User: The target is the bacterial Holliday junction resolvase RuvC: MNKSKIFLGIDPGFGRTGFGVIKLEKGQLCILDYGCITTKSKTDLSKRLVEIYSDLVSIIKKHKPDAVCIEKLFFSKNVKTAIDVGHARGVVLLVSEMNHVPIIEITPTALKTAIVGYGRADKKQMQEMIKRMFKLKKIPKPDDAADALALATYAALVKTGR

The starting design is a nanobody: QVKLQQSGGGLVQPGGSLRLSCAASESSFSAFRNGWYRQAPGNQRELVATIFLGIVIIYADSVKGRFTISRDNAKNTVYLQMNNLEPGDTAVYYCNLIRIPSEGTVYSYWGQGTQVTVSS

A model of the two together, with the target as the first chain:
């Protein structure tokens, strides 16, 4: 599909995975859904991965996105954090492929450059751009969902421009 | 290598108008995004106006209703029409062009800057 209408953004995390679902139509960006997938902190890794899987399947079945955008390799100073995110990211890739949703990957720096104009944009500048693009009264919360909306926005604009 | 050439700045009285131009050197590139930013001395560079794919237009709140961004695709040029200028609009104005030749590859290009000065 060369012109996709519904786009899913995923900000993978082990305890919390942000998601955002948007539509671009006639120059207007619309939020369809956003939030976080959370996992129970006192359950085994494999069971927490099933929680992510189940919620992701639900989101994809509900919205039927034409593409999903996730963060590409990113810098982490904490090895455990990087591994935990890797597990969540793997589930996102698997579910997307199983449901035939094309996957777009972008680095945090490239995302900031595309959306704000330069890669050293801070979190506030990204959030302000998202607020303006969707004409919101307040910056979306939680922060993980706002990041996911930015990823979904990138997917919408890239796919529309192609 | 896209080069951006700016023109159109200068000195103007409050209430006056200016039109800034930003011409791209290569006609074969489709811009994902064109933008105008400004930077006053001692301040961070801030967004003024941007247009994504020629269809999604965003303005900073401080310039809404006074400034208009537009594109001439045939000339590979983007414009900023600035009306009802105020002393607070005094800054160096920069144009920005973003190209995305493939998913995940983002190139950013900046113009040289154009001084706009609004004073009585």

How does it sit?

Model: Every structure and binding effect here is computed, so read each as a prediction. Numbering runs sequentially along each chain, without an antibody scheme.

The nanobody lies across a largely helical surface. Its Phe32, Phe52 and Leu53 gather around target Leu157, while CDR3 reaches from target Ala110 to Lys159. Binder Arg33, Tyr37 and Ser108 hydrogen-bond to the target backbone at Val116 and Gly117.

User: Is the F52V+S108H candidate predicted to be a poorer binder than the starting design?

Model: Yes, much poorer, and no reliable bound arrangement emerges. Binder Phe52 normally rests against target Ile115, Met133 and Leu157, a patch valine may be too short to fill. Histidine could also disrupt binder Ser108's hydrogen bond to target Gly117. Either may be responsible.

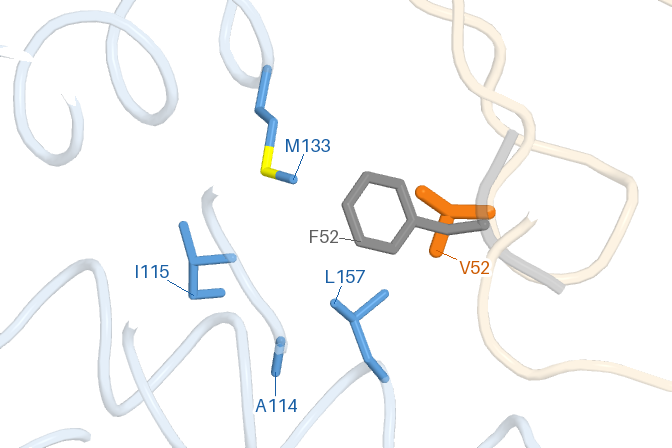
F52V beside target Ile115, Met133 and Leu157, with the old side chain gray, the new one orange and target residues blue. Only one of the repeated predictions is pictured each time, with dashes for its possible hydrogen bonds; the description keeps to bonds found in a majority of the models.

User: Is predicted binding worse or better with F32Y+L53R?

Model: Neither; it is about unchanged. In CDR1, Tyr32 keeps phenylalanine's contacts with target Ala114, Leu157 and Val158. In CDR2, Arg53 trades leucine's nonpolar contacts for hydrogen bonds to the target backbone at Leu157, Val158 and Thr160, perhaps an even exchange. The starting design remains the working design.

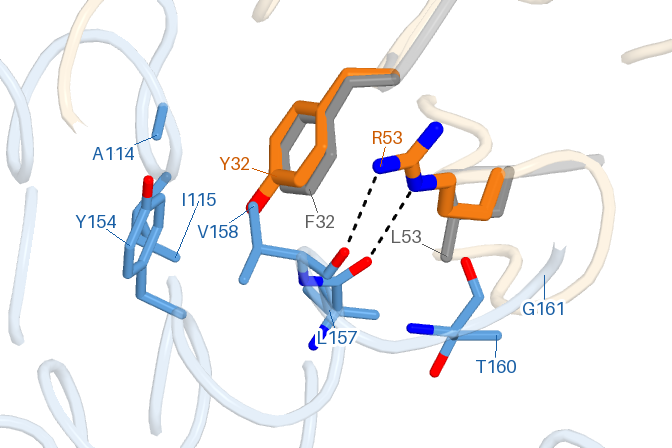
F32Y+L53R with target Ala114, Leu157, Val158 and Thr160.

User: How does V106H compare with the working design in predicted affinity?

Model: It falls short. Binder Val106 nestles against target Ala110, Thr113 and Ala114. Histidine keeps Ala110 and hydrogen-bonds to target Tyr154, but gives up Thr113 and Ala114. Binder Glu103 also loses its salt bridge to target Lys159, and binder Gly104 its backbone hydrogen bond to Tyr154, suggesting the bulkier ring displaces CDR3.

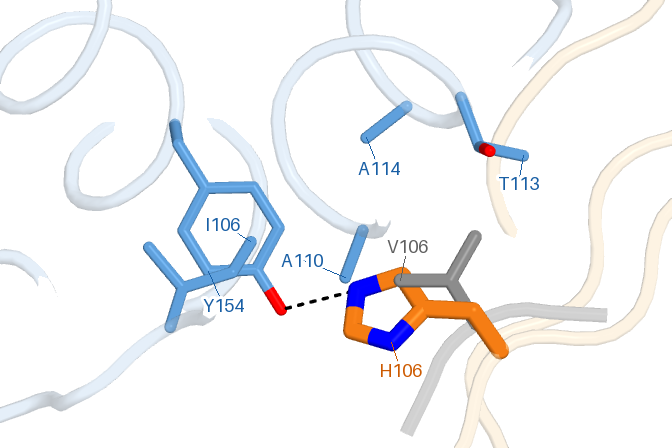
V106H with target Ala110, Thr113, Ala114 and Tyr154.

User: Does G104Y+V106P gain or lose affinity in the models?

Model: It loses predicted affinity. Binder Tyr104 retains the backbone hydrogen bond and adds packing against target Ile104, Tyr154 and Val158. However, binder Pro106 misses target Ala114, and binder Glu103 loses its packing and salt bridge. The ring's gains seemingly fail to cover these losses.

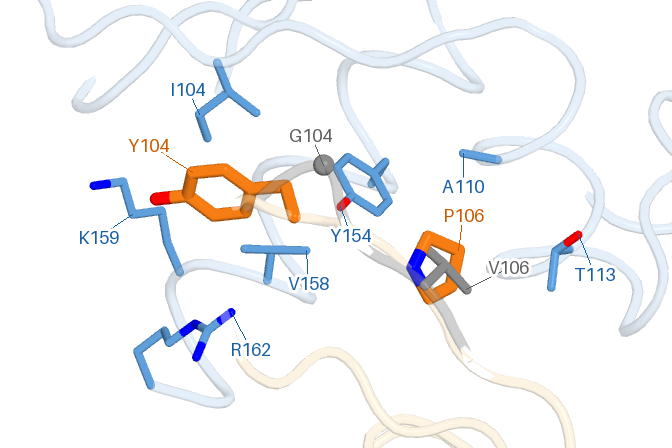
G104Y+V106P with target Ile104, Ala110, Thr113, Tyr154 and Val158.

User: Tell me if L53F+I100G compromises binding.

Model: Yes, predicted binding suffers. Binder Phe53 keeps target Leu157 and Thr160 but loses Gly161. Glycine removes binder Ile100's contacts with target Tyr154 and Val158, and CDR3's salt bridge and hydrogen bond to Tyr154 disappear too. Ile100 may brace the loop, though neither change is isolated.

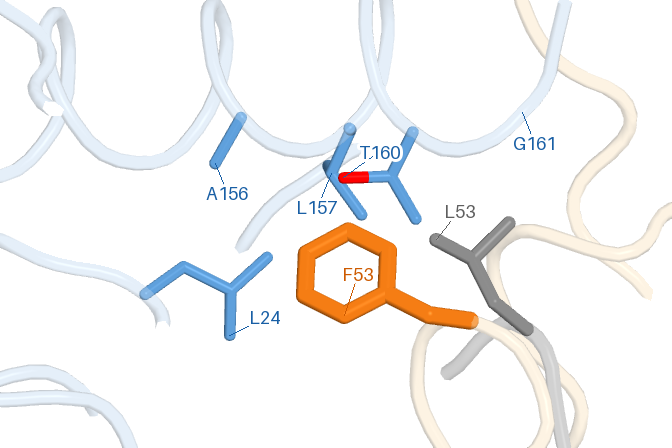
L53F with target Leu157, Thr160 and Gly161.

User: Is V56L+G104Y expected to bind more poorly than the working design?

Model: No, about equally. Binder position 56 switches from target Gly27 to Leu29, while binder Tyr104 only grazes target Glu105 and Tyr154. Binder Glu103 takes over the backbone hydrogen bond to Tyr154 and keeps its salt bridge. Tyrosine thus appears tolerable here, casting suspicion on the earlier proline. Neither change is kept.

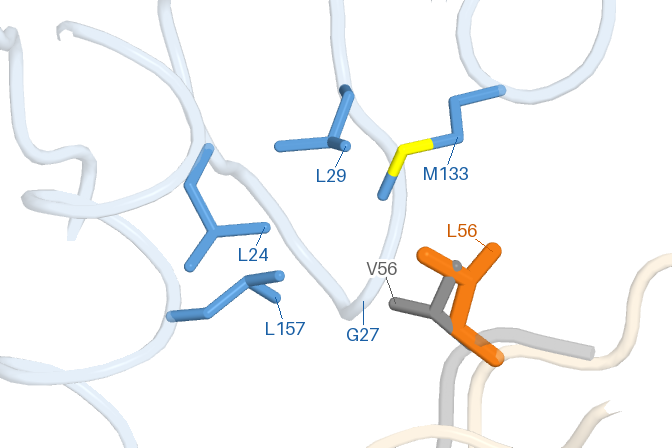
V56L with target Gly27 and Leu29.

User: Is modelled binding worse or better with I100S+V106R?

Model: Far worse, with no dependable placement of the nanobody. Both changes remove nonpolar CDR3 side chains. Serine probably cannot cover target Tyr154 and Val158, while arginine is long and charged for the spot beside target Ala110 and Ala114.

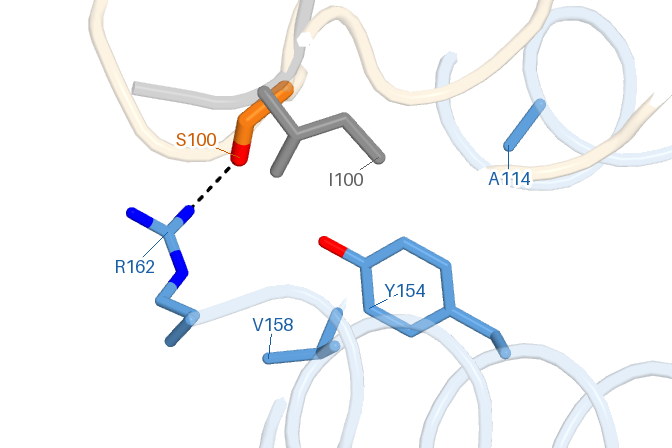
I100S with target Tyr154 and Val158.

User: How does V56I compare in predicted affinity?

Model: It outperforms the working design and replaces it. Binder Val56 touches target Gly27; isoleucine keeps that contact and also reaches target Leu29. Its extra carbon plausibly extends the hydrophobic contact at this edge of the interface.

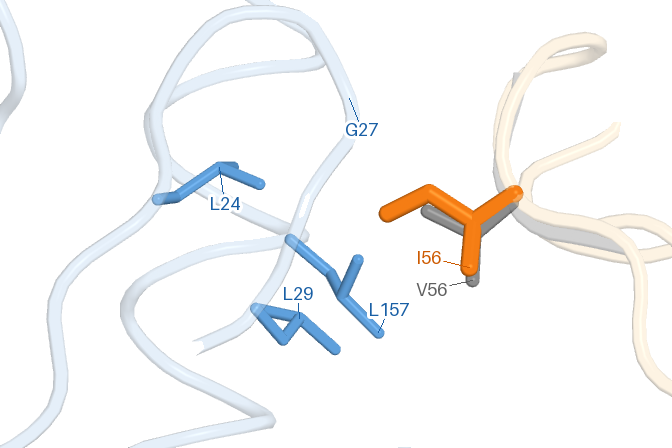
V56I with target Gly27 and Leu29.

User: Does L53K+N96Q gain or lose predicted affinity?

Model: It loses affinity in the prediction. Binder Lys53 swaps nonpolar packing for hydrogen bonds to the target backbone at Leu157 and Thr160. Binder Gln96 hydrogen-bonds to target Gly117, which asparagine only brushes. Meanwhile, binder Phe32 slips off target Ala114 and Val158, which may outweigh the new bonds. Since arginine is tolerated at 53, charge alone is an unlikely explanation.

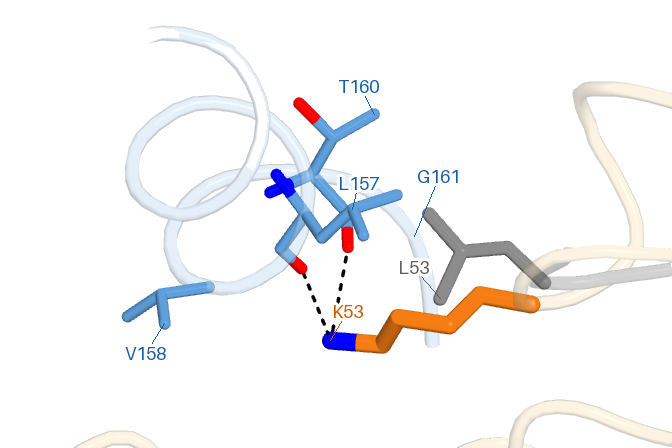
L53K with target Leu157 and Thr160.

User: Tell me if I98F+E103S compromises binding.

Model: Yes, severely, according to the prediction. Binder Ile98 lies against target Thr113 and Gly117; phenylalanine touches Thr113 and Ala114 instead, and binder Phe32 loses its hold on target Ala114, Leu157 and Val158. Binder Ser103 forfeits glutamate's packing and its salt bridge to target Lys159. Crowding, the missing charge or both could be responsible.

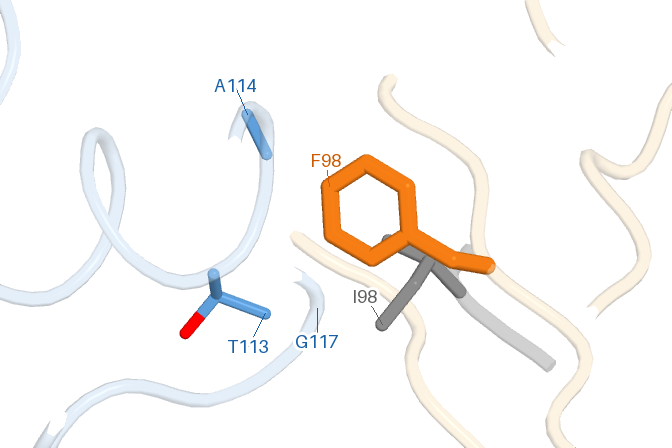
I98F with target Thr113, Ala114 and Gly117.

User: Is L53P+I98K a poorer binder than the working design?

Model: Yes, it is predicted to be far poorer, and no trustworthy complex forms. Proline may distort CDR2 where Leu53 meets target Leu157, while lysine may bury a charge beside target Thr113. Without contacts to inspect, both remain guesses.

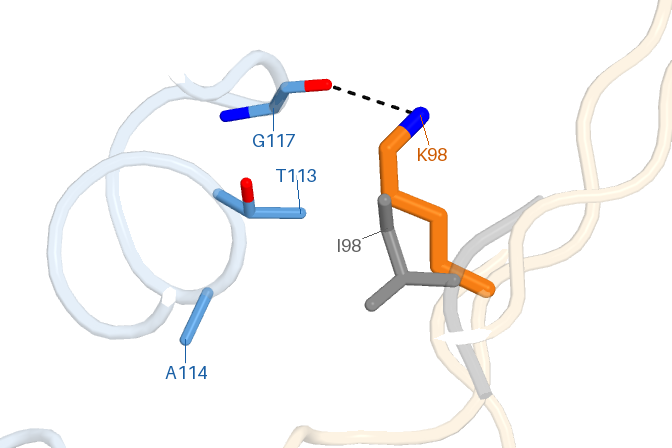
I98K with target Thr113, Ala114 and Gly117.

User: Is computed binding worse or better with I55L?

Model: Neither; it is essentially unchanged. Binder Ile55 only skims target Gly27, and leucine makes no lasting contact, so little seems to be at stake. The working design keeps isoleucine.

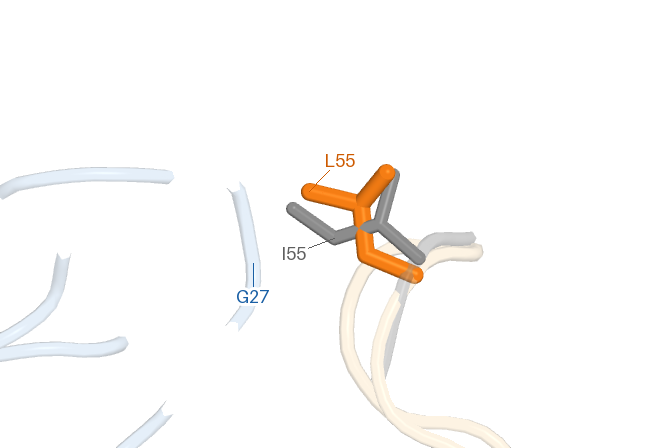
I55L with target Gly27.

User: How does G54E+I58V compare in expected affinity?

Model: It comes out ahead in the prediction, and both changes join V56I in the working design. Binder Val58 keeps isoleucine's contacts with target Arg132 and Met133 and adds Met129. Binder Thr50 also reaches Met129, although binder Ile56 leaves target Gly27. The smaller side chain may let CDR2 settle closer. Binder position 54 has no stable contact as glycine or glutamate, but an indirect contribution remains possible.

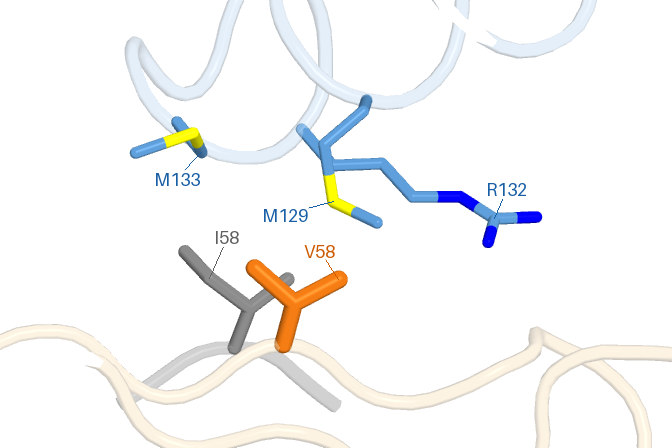
I58V with target Met129, Arg132 and Met133.

User: Does L53I gain or lose affinity?

Model: Neither; predicted affinity is roughly conserved. Binder Ile53 keeps leucine's contacts with target Leu157 and Gly161 and adds Thr160, while binder Arg33 loses a hydrogen bond to target Ile115 and packing against Val116. These may offset each other, and leucine stays.

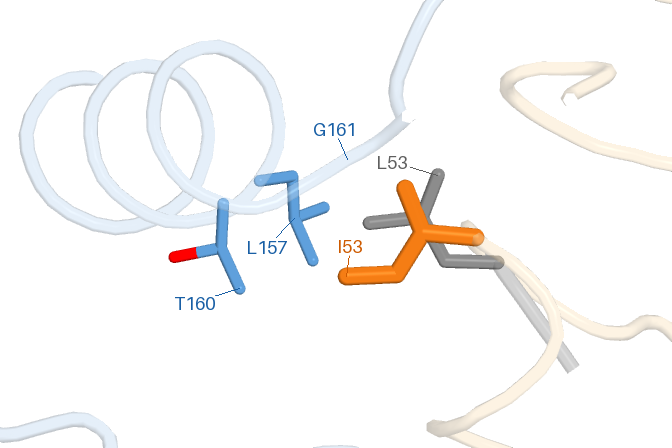
L53I with target Leu157, Thr160 and Gly161.

User: Tell me if F29L+I56M compromises binding.

Model: Yes, it is predicted to weaken binding. Binder Met56 keeps target Leu29 but loses Met133, which Ile56 touches in the working design. Binder position 29 has no persistent contact either way, yet nearby Phe32 loses target Ala114 and Val158. Binder Phe29 may support CDR1, or flexible methionine may fit less snugly.

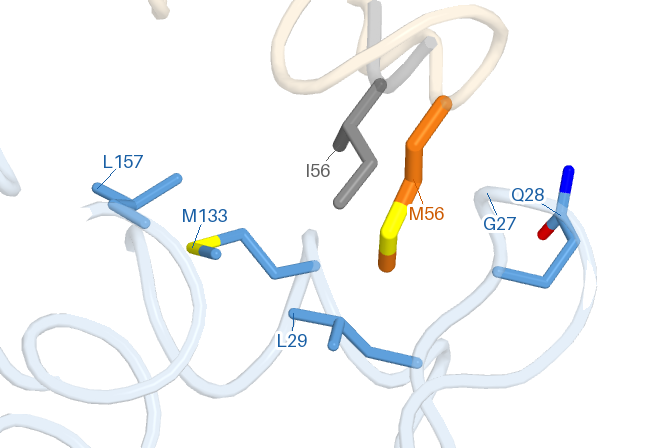
I56M with target Gly27, Leu29 and Met133.

User: Which design comes out best overall, and what does this target want?

Model: The best predicted binder carries G54E+V56I+I58V, and its interface is modelled with confidence: QVKLQQSGGGLVQPGGSLRLSCAASESSFSAFRNGWYRQAPGNQRELVATIFLEIIIVYADSVKGRFTISRDNAKNTVYLQMNNLEPGDTAVYYCNLIRIPSEGTVYSYWGQGTQVTVSS

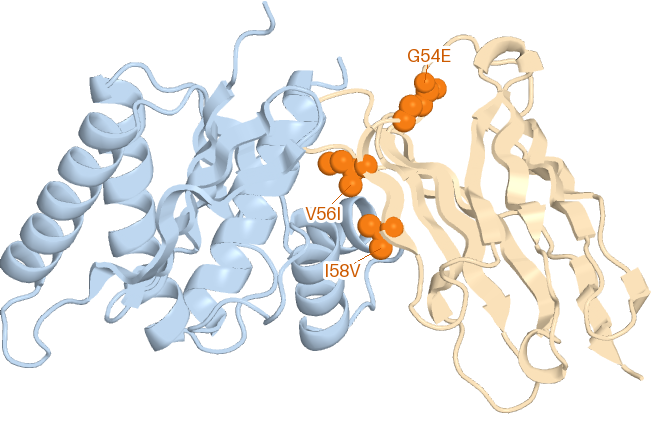
The whole final complex, with the target pale blue, the binder pale orange and side chains that differ from the start as orange spheres.

The predictions favor a hydrophobic core, with aromatic binder residues at 32 and 52 against target Ala114, Ile115, Met133, Leu157 and Val158. Around it, they favor branched nonpolar side chains: Ile56 toward target Leu29, Val58 (alongside Glu54) toward target Met129, and Ile98, Ile100 and Val106 in CDR3.

They also favor keeping binder Glu103 paired with target Lys159, and the hydrogen bonds from binder Arg33, Tyr37 and Ser108 to the target backbone. Binder positions 53 and 55 allow some variation.

Avoid bulky or charged residues at binder positions 98 and 106, shrinking 52 or 100, and proline at 53 or 106, though most of these warnings rest on paired changes. New hydrogen bonds do not appear to pay when they come at the cost of Phe32's packing or CDR3's existing contacts.